# Nanobody design against an Achromobacter Hpt domain

The binder, a nanobody (VHH), covered a mostly helical surface of the Hpt domain-containing protein from Achromobacter marplatensis, where charged and polar side chains mixed with hydrophobic ones. All structures and binding effects here were computed, and none was tested experimentally.

Target sequence: MPHDPKVPQRGGEASRRADPGPAVPASLRRLFLDTMSSDVATLEQSLAQRDGQAAQLMLHRIRGALAMVKLTEILTRVDAFDTQVRRDGWNEHAFRMASRLMLELRAFLVQV

Starting binder: EVQLVESGGGLVQAGGSLRLSCVASGIGASLDFMAWYRQPPGNERDWVATIFRDTTSYADSVKGRFTVSRDNAKNTLYLQMNSLEPEDTATYYCWDFYRDIWGQGTLVTVSS

Predicted structure:
């Protein structure tokens, strides 16, 4: 039952979902990566501290950065999580669901 | 695959101490972001403690009595439980945040 999301089926060179290459100019790619890595790390820290307010702030910043570079697929997942948390609050379910999102964000950052 | 195995549970008198272990094994095993949960008899799993890098956090009900730590050389997560109370009676589980996997649990029974 361990489904490590999307790792083995990333075949095909033409349709890599969430490929930021053409959407992020080379000159801006380093700034984007540095900022996003910092925000993702801060989000992880907030989750470890069980600080939902701090986590919500970082989630907002990450959403904004993803929207700016038009990474639609991962942005959709971040938006779905944000919607759920705004509806239900930062309860135990939300903190556990965050693990999937963080895995995806970390995988995305490796590929940029 | 990564597996988590808890141990160290048992019967202890109120006021006593116990140290739980969670050994992570398998390819890619790491303890970067881990948590302890507990499930009291007839109840849902409750969060107990989290460790992420240099950050630890604790549920209010265990603050000052429980300490989470890890030994990366042994791939082992620890929960030191002091000043145990009957309400600490539960099956204790370790949880790997990024992989979203659980151990099988270890039973702690605190008698009055």

Residues are numbered sequentially along each chain, without an antibody numbering scheme. At each step a script made substitutions in the parent, the best design up to that point.

## 1. Y98T

Y98T, in CDR3, made predicted affinity fall sharply. The binder's Tyr98 had hydrogen bonded to target Glu44, and with threonine the complex could not be modelled reliably. The shorter side chain probably could not reach the carboxylate. The starting design remained the parent.

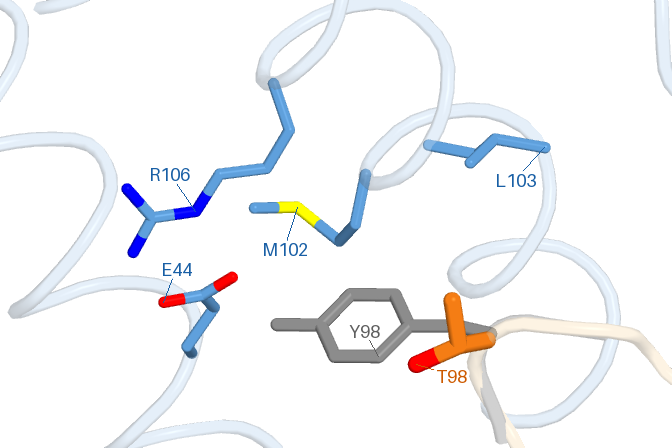
Y98T overlaid on the parent's pose near target Glu44, Met102, Leu103 and Arg106, with the old side chain gray, the new one orange and target residues blue. In every panel, a dashed line is a polar contact in that particular model; the text follows the consensus of the predictions, so the two can differ.

## 2. F33Y

With F33Y in CDR1, the modelled interaction got stronger. The binder's Phe33 had rested against target Leu47 and Ala48. In a shifted pose, Tyr33 hydrogen bonded to target Glu44 and lay against that residue, Met102 and Leu103. Tyrosine likely suited this mixed patch by pairing a nonpolar ring with a hydrogen bond donor.

Framework Tyr37 also gained contacts with target Glu92 and Arg96, including a hydrogen bond to the latter, while binder Thr50 and Phe52 lost some packing. This variant became the parent.

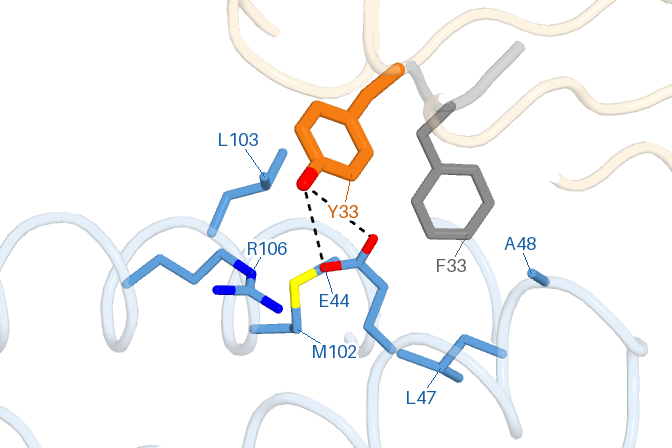
F33Y with target Glu44, Leu47, Ala48, Met102, Leu103 and Arg106.

## 3. D54T

D54T left predicted affinity essentially unchanged. Neither aspartate nor threonine at this CDR2 position made lasting contact with the target, so the lost charge apparently mattered little. The parent kept Asp54.

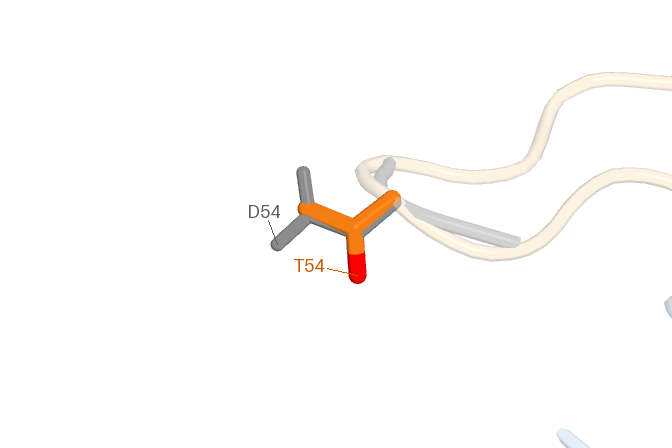
D54T, with no target residue near enough to be drawn.

## 4. S57G

The CDR2 substitution S57G ranked better and was carried forward. The binder's Ser57 had hydrogen bonded to the backbone of target Ala48, whereas glycine only grazed Ala48 and Gln49. Binder Thr50, Phe52 and Thr55 gained packing against target Ala48, Glu44 and Gln45, respectively, although binder Tyr37 lost its packing against target Arg96. Removing the side chain may have let CDR2 settle more snugly, outweighing the lost bond.

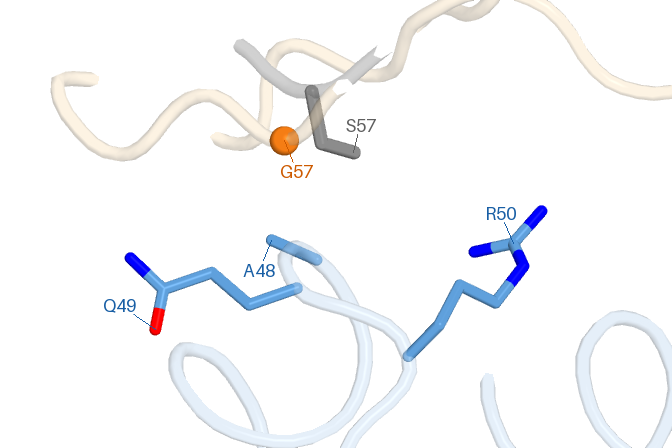
S57G beside target Ala48, Gln49 and Arg50.

## 5. Y33F

Reversing the CDR1 change with Y33F gave a far poorer predicted binder, which was discarded. Phenylalanine kept the ring but lacked the hydroxyl that had bonded to target Glu44, and no dependable pose emerged. Although the starting design had accommodated Phe33, the current arrangement seemed to rely on that hydroxyl.

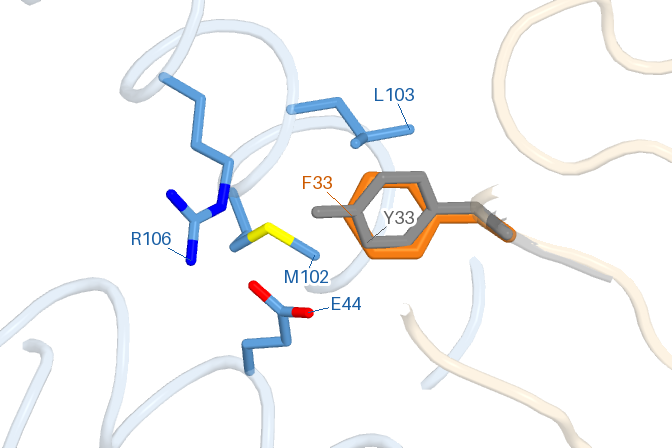
Y33F superimposed on the parent's pose, with target Glu44, Met102, Leu103 and Arg106.

## 6. R53Y

Predicted affinity decreased steeply with R53Y in CDR2. The binder's Arg53 had formed a salt bridge with target Glu44 while sitting near the positive charge of target Arg106. Tyrosine removed both the attraction and the possible repulsion, and the binder's placement became uncertain. The salt bridge was probably the more important of the two, and Arg53 stayed.

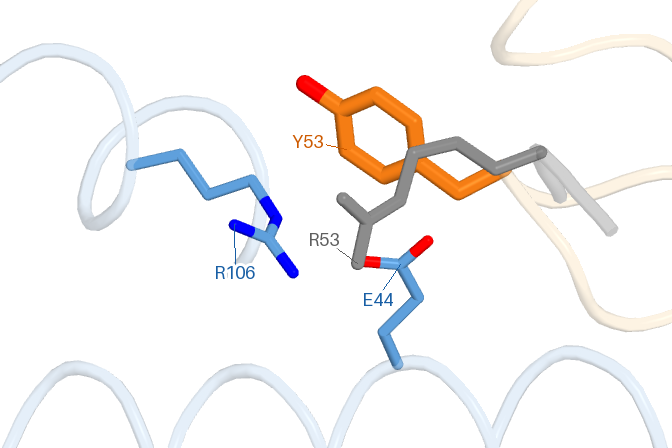
R53Y laid onto the parent's pose near target Glu44 and Arg106.

## 7. Y33L

Y33L ranked much worse than the parent and was dropped. The binder's Tyr33 had combined a hydrogen bond to target Glu44 with packing against Met102 and Leu103. Leucine offered neither a ring nor a donor, and the model found no convincing binding mode. Hydrophobicity alone appeared insufficient here.

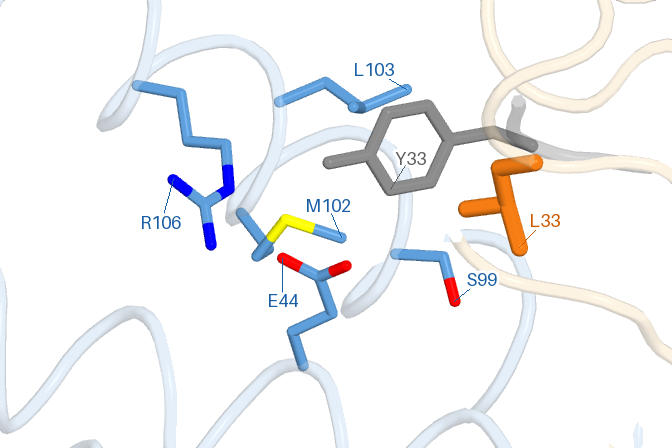
Y33L in the parent's pose, among target Glu44, Ser99, Met102, Leu103 and Arg106.

## 8. F97W

F97W, in CDR3, made the modelled interaction much weaker. The binder's Phe97 had lain against target Arg96 and Ser99, while the tryptophan variant could not be positioned with confidence. The larger indole may have been too bulky for the space beside this helix. The parent was unchanged.

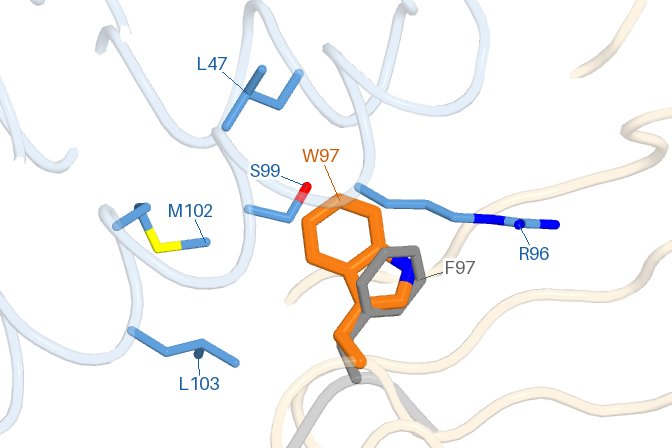
F97W with target Leu47, Arg96, Ser99, Met102 and Leu103.

## 9. T55H and R99I

Together, T55H in CDR2 and R99I in CDR3 caused a large fall in predicted affinity. The binder's Thr55 had sat against target Gln45 and Ala48, and its Arg99 had only brushed target Arg100. The variant had no reliable pose and was set aside. Histidine may have crowded the CDR2 contact, but the loss could not be assigned to either substitution.

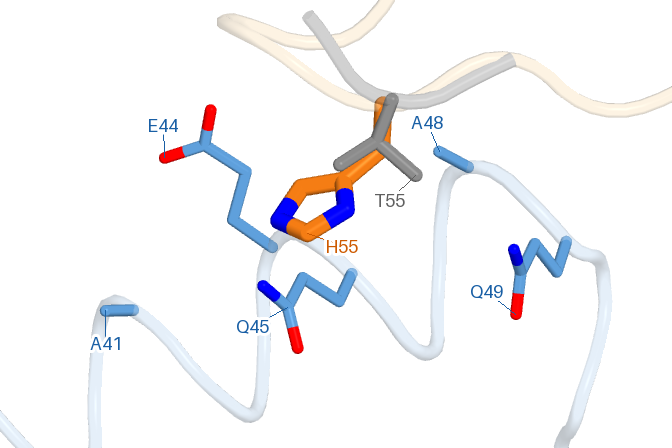
T55H placed on the parent's pose, with target Ala41, Glu44, Gln45, Ala48 and Gln49.

## 10. T56K and Y98T

Combining T56K in CDR2 with Y98T in CDR3 produced a better predicted binder, and both passed into the new parent. Binder Lys56, like the threonine before it, made only glancing contact with target Gln49. Binder position 98 exchanged tyrosine's packing against target Leu103 for a backbone hydrogen bond with target Arg100. Neither substitution was tested alone on this parent, so the gain belonged to the pair.

Y98T had been very costly in step 1, when Tyr98 bonded to target Glu44. By now binder Tyr33 and Arg53 engaged that residue instead, which plausibly made Tyr98 dispensable.

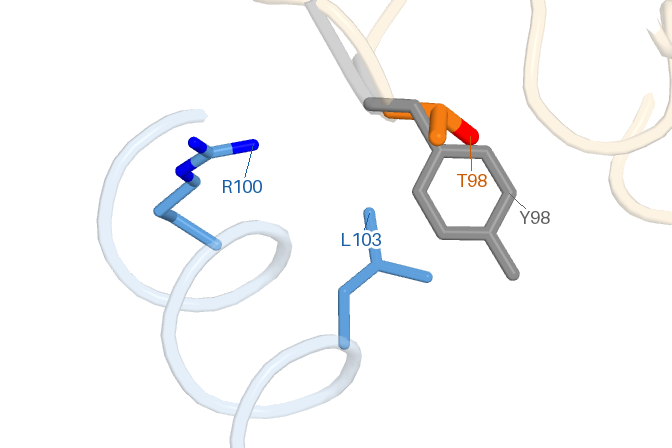
Y98T next to target Arg100 and Leu103.

## 11. Y33L

When Y33L was applied to the new parent, predicted affinity dropped heavily. The binder's Tyr33 still bonded to target Glu44 and contacted Met102 and Leu103, and leucine again left the pose unresolved. The intervening changes had evidently not relieved the need for tyrosine, which was retained.

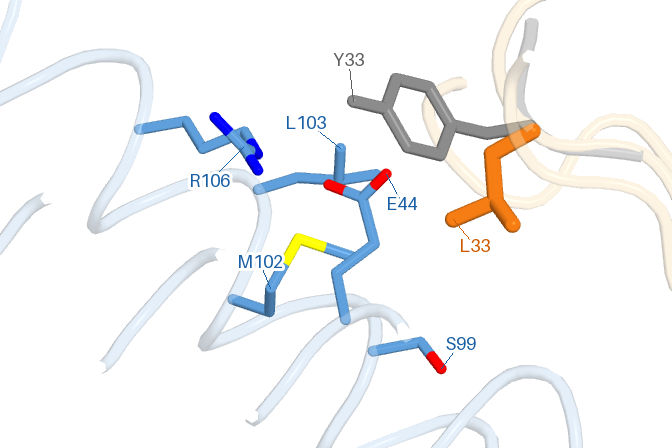
Y33L overlaid on the parent's pose, with target Glu44, Ser99, Met102, Leu103 and Arg106.

## 12. R53F

R53F ranked far worse and was not kept. The salt bridge from binder Arg53 to target Glu44 disappeared, and phenylalanine found no consistent partner on the target. Binder Trp47 also lost contact with target Glu92, as did binder Thr55 with target Gln49. As in step 6, a neutral ring seemed unable to replace the charge pairing.

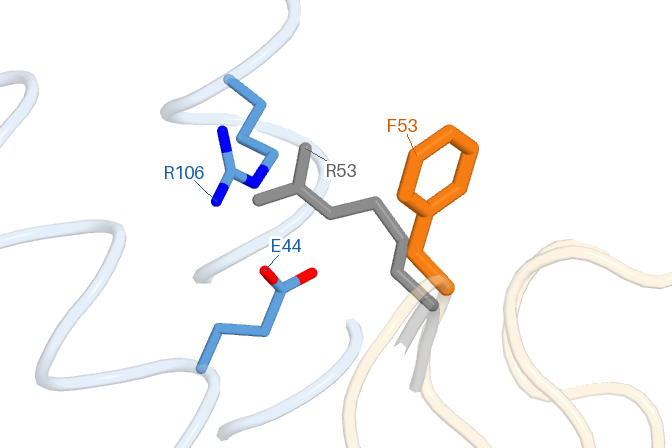
R53F alongside target Glu44 and Arg106.

## 13. F52G

The modelled interaction weakened greatly with F52G in CDR2, so the parent stood. The binder's Phe52 had spanned target Glu44, Leu47, Ala48, Ser99 and Met102, whereas glycine merely skimmed Glu44. Binder Tyr33 lost its hydrogen bond to Glu44, and binder Trp47 and Thr55 lost packing.

New contacts, from binder Tyr33 to target Ser99 and from binder Arg53 to target Glu44 and Arg106, did not compensate. The ring probably both filled the space between the target helices and held its neighbours in register.

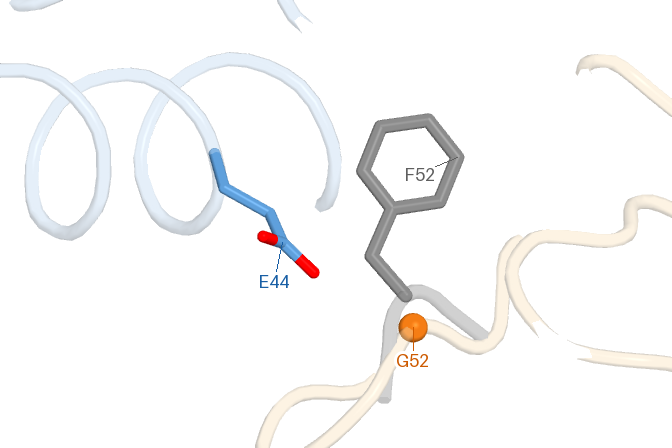
F52G near target Glu44, with the parent laid onto the variant's pose.

## 14. F97V

Predicted affinity rose with F97V in CDR3, and this variant became the parent. Where the binder's Phe97 had contacted target Arg96 and Ser99, valine nestled against Ser99, Arg100 and Leu103 and made a backbone hydrogen bond with Arg100. Binder Trp95 gained contact with target Arg100, and binder Trp102 with target Arg96, while binder Trp47 lost target Glu92. Taken with step 8, this suggested that a compact side chain let CDR3 fit the helix better.

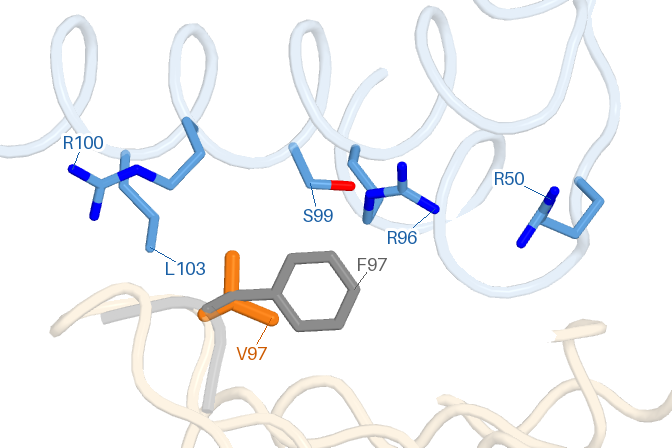
F97V among target Arg50, Arg96, Ser99, Arg100 and Leu103.

## 15. Y33R

Y33R yielded a much poorer predicted binder and was rejected. In this parent, binder Tyr33 hydrogen bonded to both target Glu44 and target Arg106, and the arginine variant gave no trustworthy complex. Arginine could in principle pair with Glu44, but it lacked the ring and may have been repelled by target Arg106 and the binder's own Arg53.

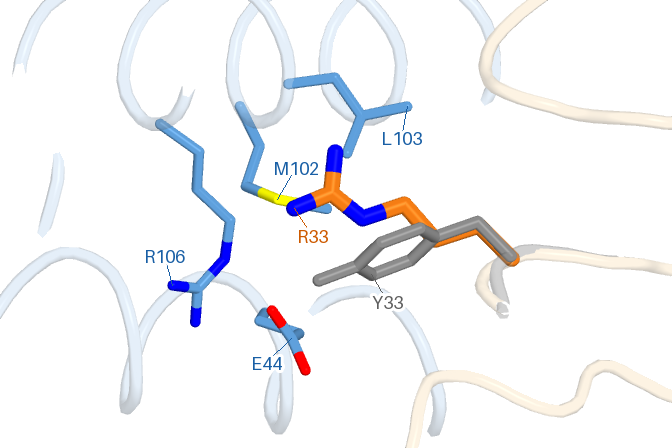
Y33R superimposed on the parent's pose, with target Glu44, Met102, Leu103 and Arg106.

## 16. F52W

With F52W, predicted affinity decreased, though less than with glycine at this position. Tryptophan reached the same target residues as phenylalanine: Glu44, Leu47, Ala48, Ser99 and Met102. However, binder Thr55 lost its packing against target Gln49, and binder Val97 against target Arg100. The larger ring may have nudged both loops outward, and Phe52 remained.

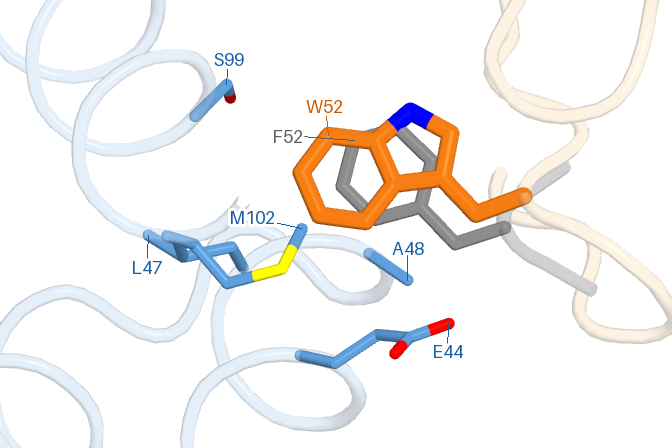
F52W against target Glu44, Leu47, Ala48, Ser99 and Met102.

## 17. G57S

Restoring serine with G57S ranked far worse, so glycine was kept. The binder's Gly57 had only lightly touched target Ala48 and Gln49, yet with serine the model could not settle on a pose. These faint contacts did not explain so large a loss. Serine had fitted earlier designs, so the interface may since have come to depend on glycine's small size or backbone freedom.

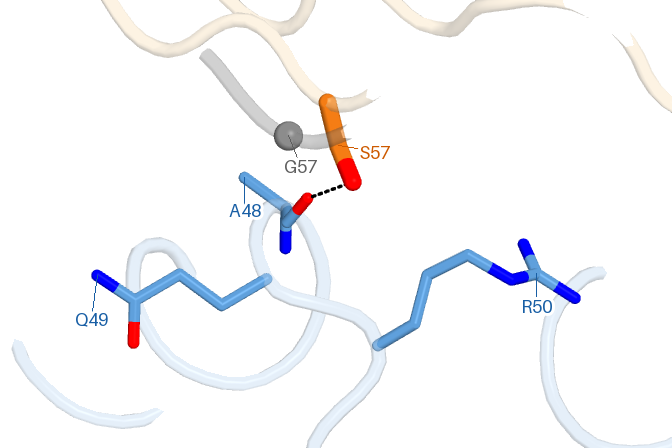
G57S in the parent's pose, beside target Ala48, Gln49 and Arg50.

## 18. Y33F and T55I

Pairing Y33F in CDR1 with T55I in CDR2 made the modelled interaction far weaker. Binder Tyr33 had bonded to target Glu44 and Arg106, and binder Thr55 had lain against target Gln45, Ala48 and Gln49. Both hydroxyls were removed, and the pose became unreliable. Y33F alone had caused a similar loss in step 5, so the effect of isoleucine remained unknown. Neither substitution was kept.

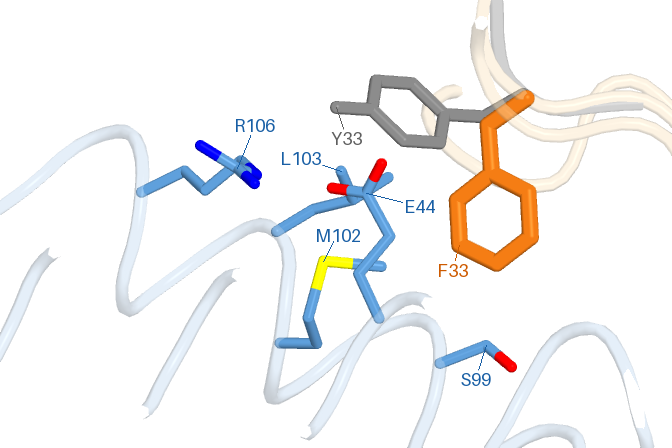
Y33F laid onto the parent's pose, with target Glu44, Ser99, Met102, Leu103 and Arg106.

## The final design

The best design came from step 14 and carried F33Y, T56K, S57G, F97V and Y98T. It was a far better predicted binder than the starting design, and its interface was modelled with confidence.

Final binder: EVQLVESGGGLVQAGGSLRLSCVASGIGASLDYMAWYRQPPGNERDWVATIFRDTKGYADSVKGRFTVSRDNAKNTLYLQMNSLEPEDTATYYCWDVTRDIWGQGTLVTVSS

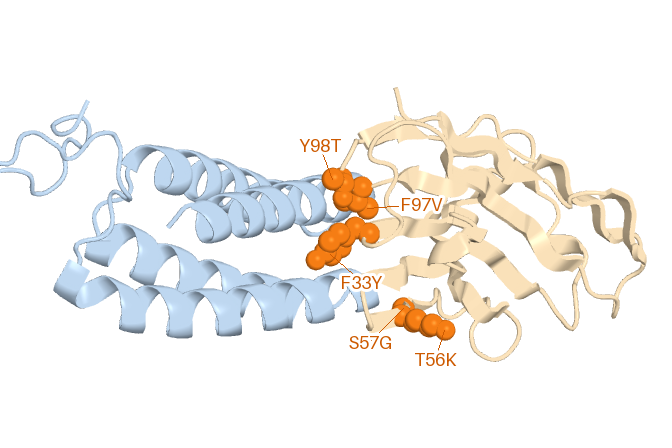
The whole final complex, with the target pale blue, the binder pale orange and side chains that differ from the start shown as orange spheres.

## What the predictions favored on this target

The predictions favored polar partners for target Glu44: tyrosine at binder position 33, which also bonded to target Arg106 and lay against Met102 and Leu103, and a salt-bridging arginine at binder position 53. Beside them, phenylalanine at binder position 52 suited the space bounded by target Leu47, Ala48, Ser99 and Met102 better than glycine or tryptophan.

Compact residues were preferred at other sites, with glycine at binder position 57 and valine at 97. The backbones of binder Val97 and Thr98 bonded to target Arg100, although Thr98 was only accepted alongside Lys56, once Glu44 had other partners. Binder Tyr37, Trp47, Trp95 and Trp102 covered the area around target Arg50, Glu92, Arg96 and Arg100, but were never varied.

In the final arrangement, the changes to avoid were those that took away a partner of target Glu44, removed the ring at binder position 52, enlarged binder positions 52 or 97, or returned serine to binder position 57.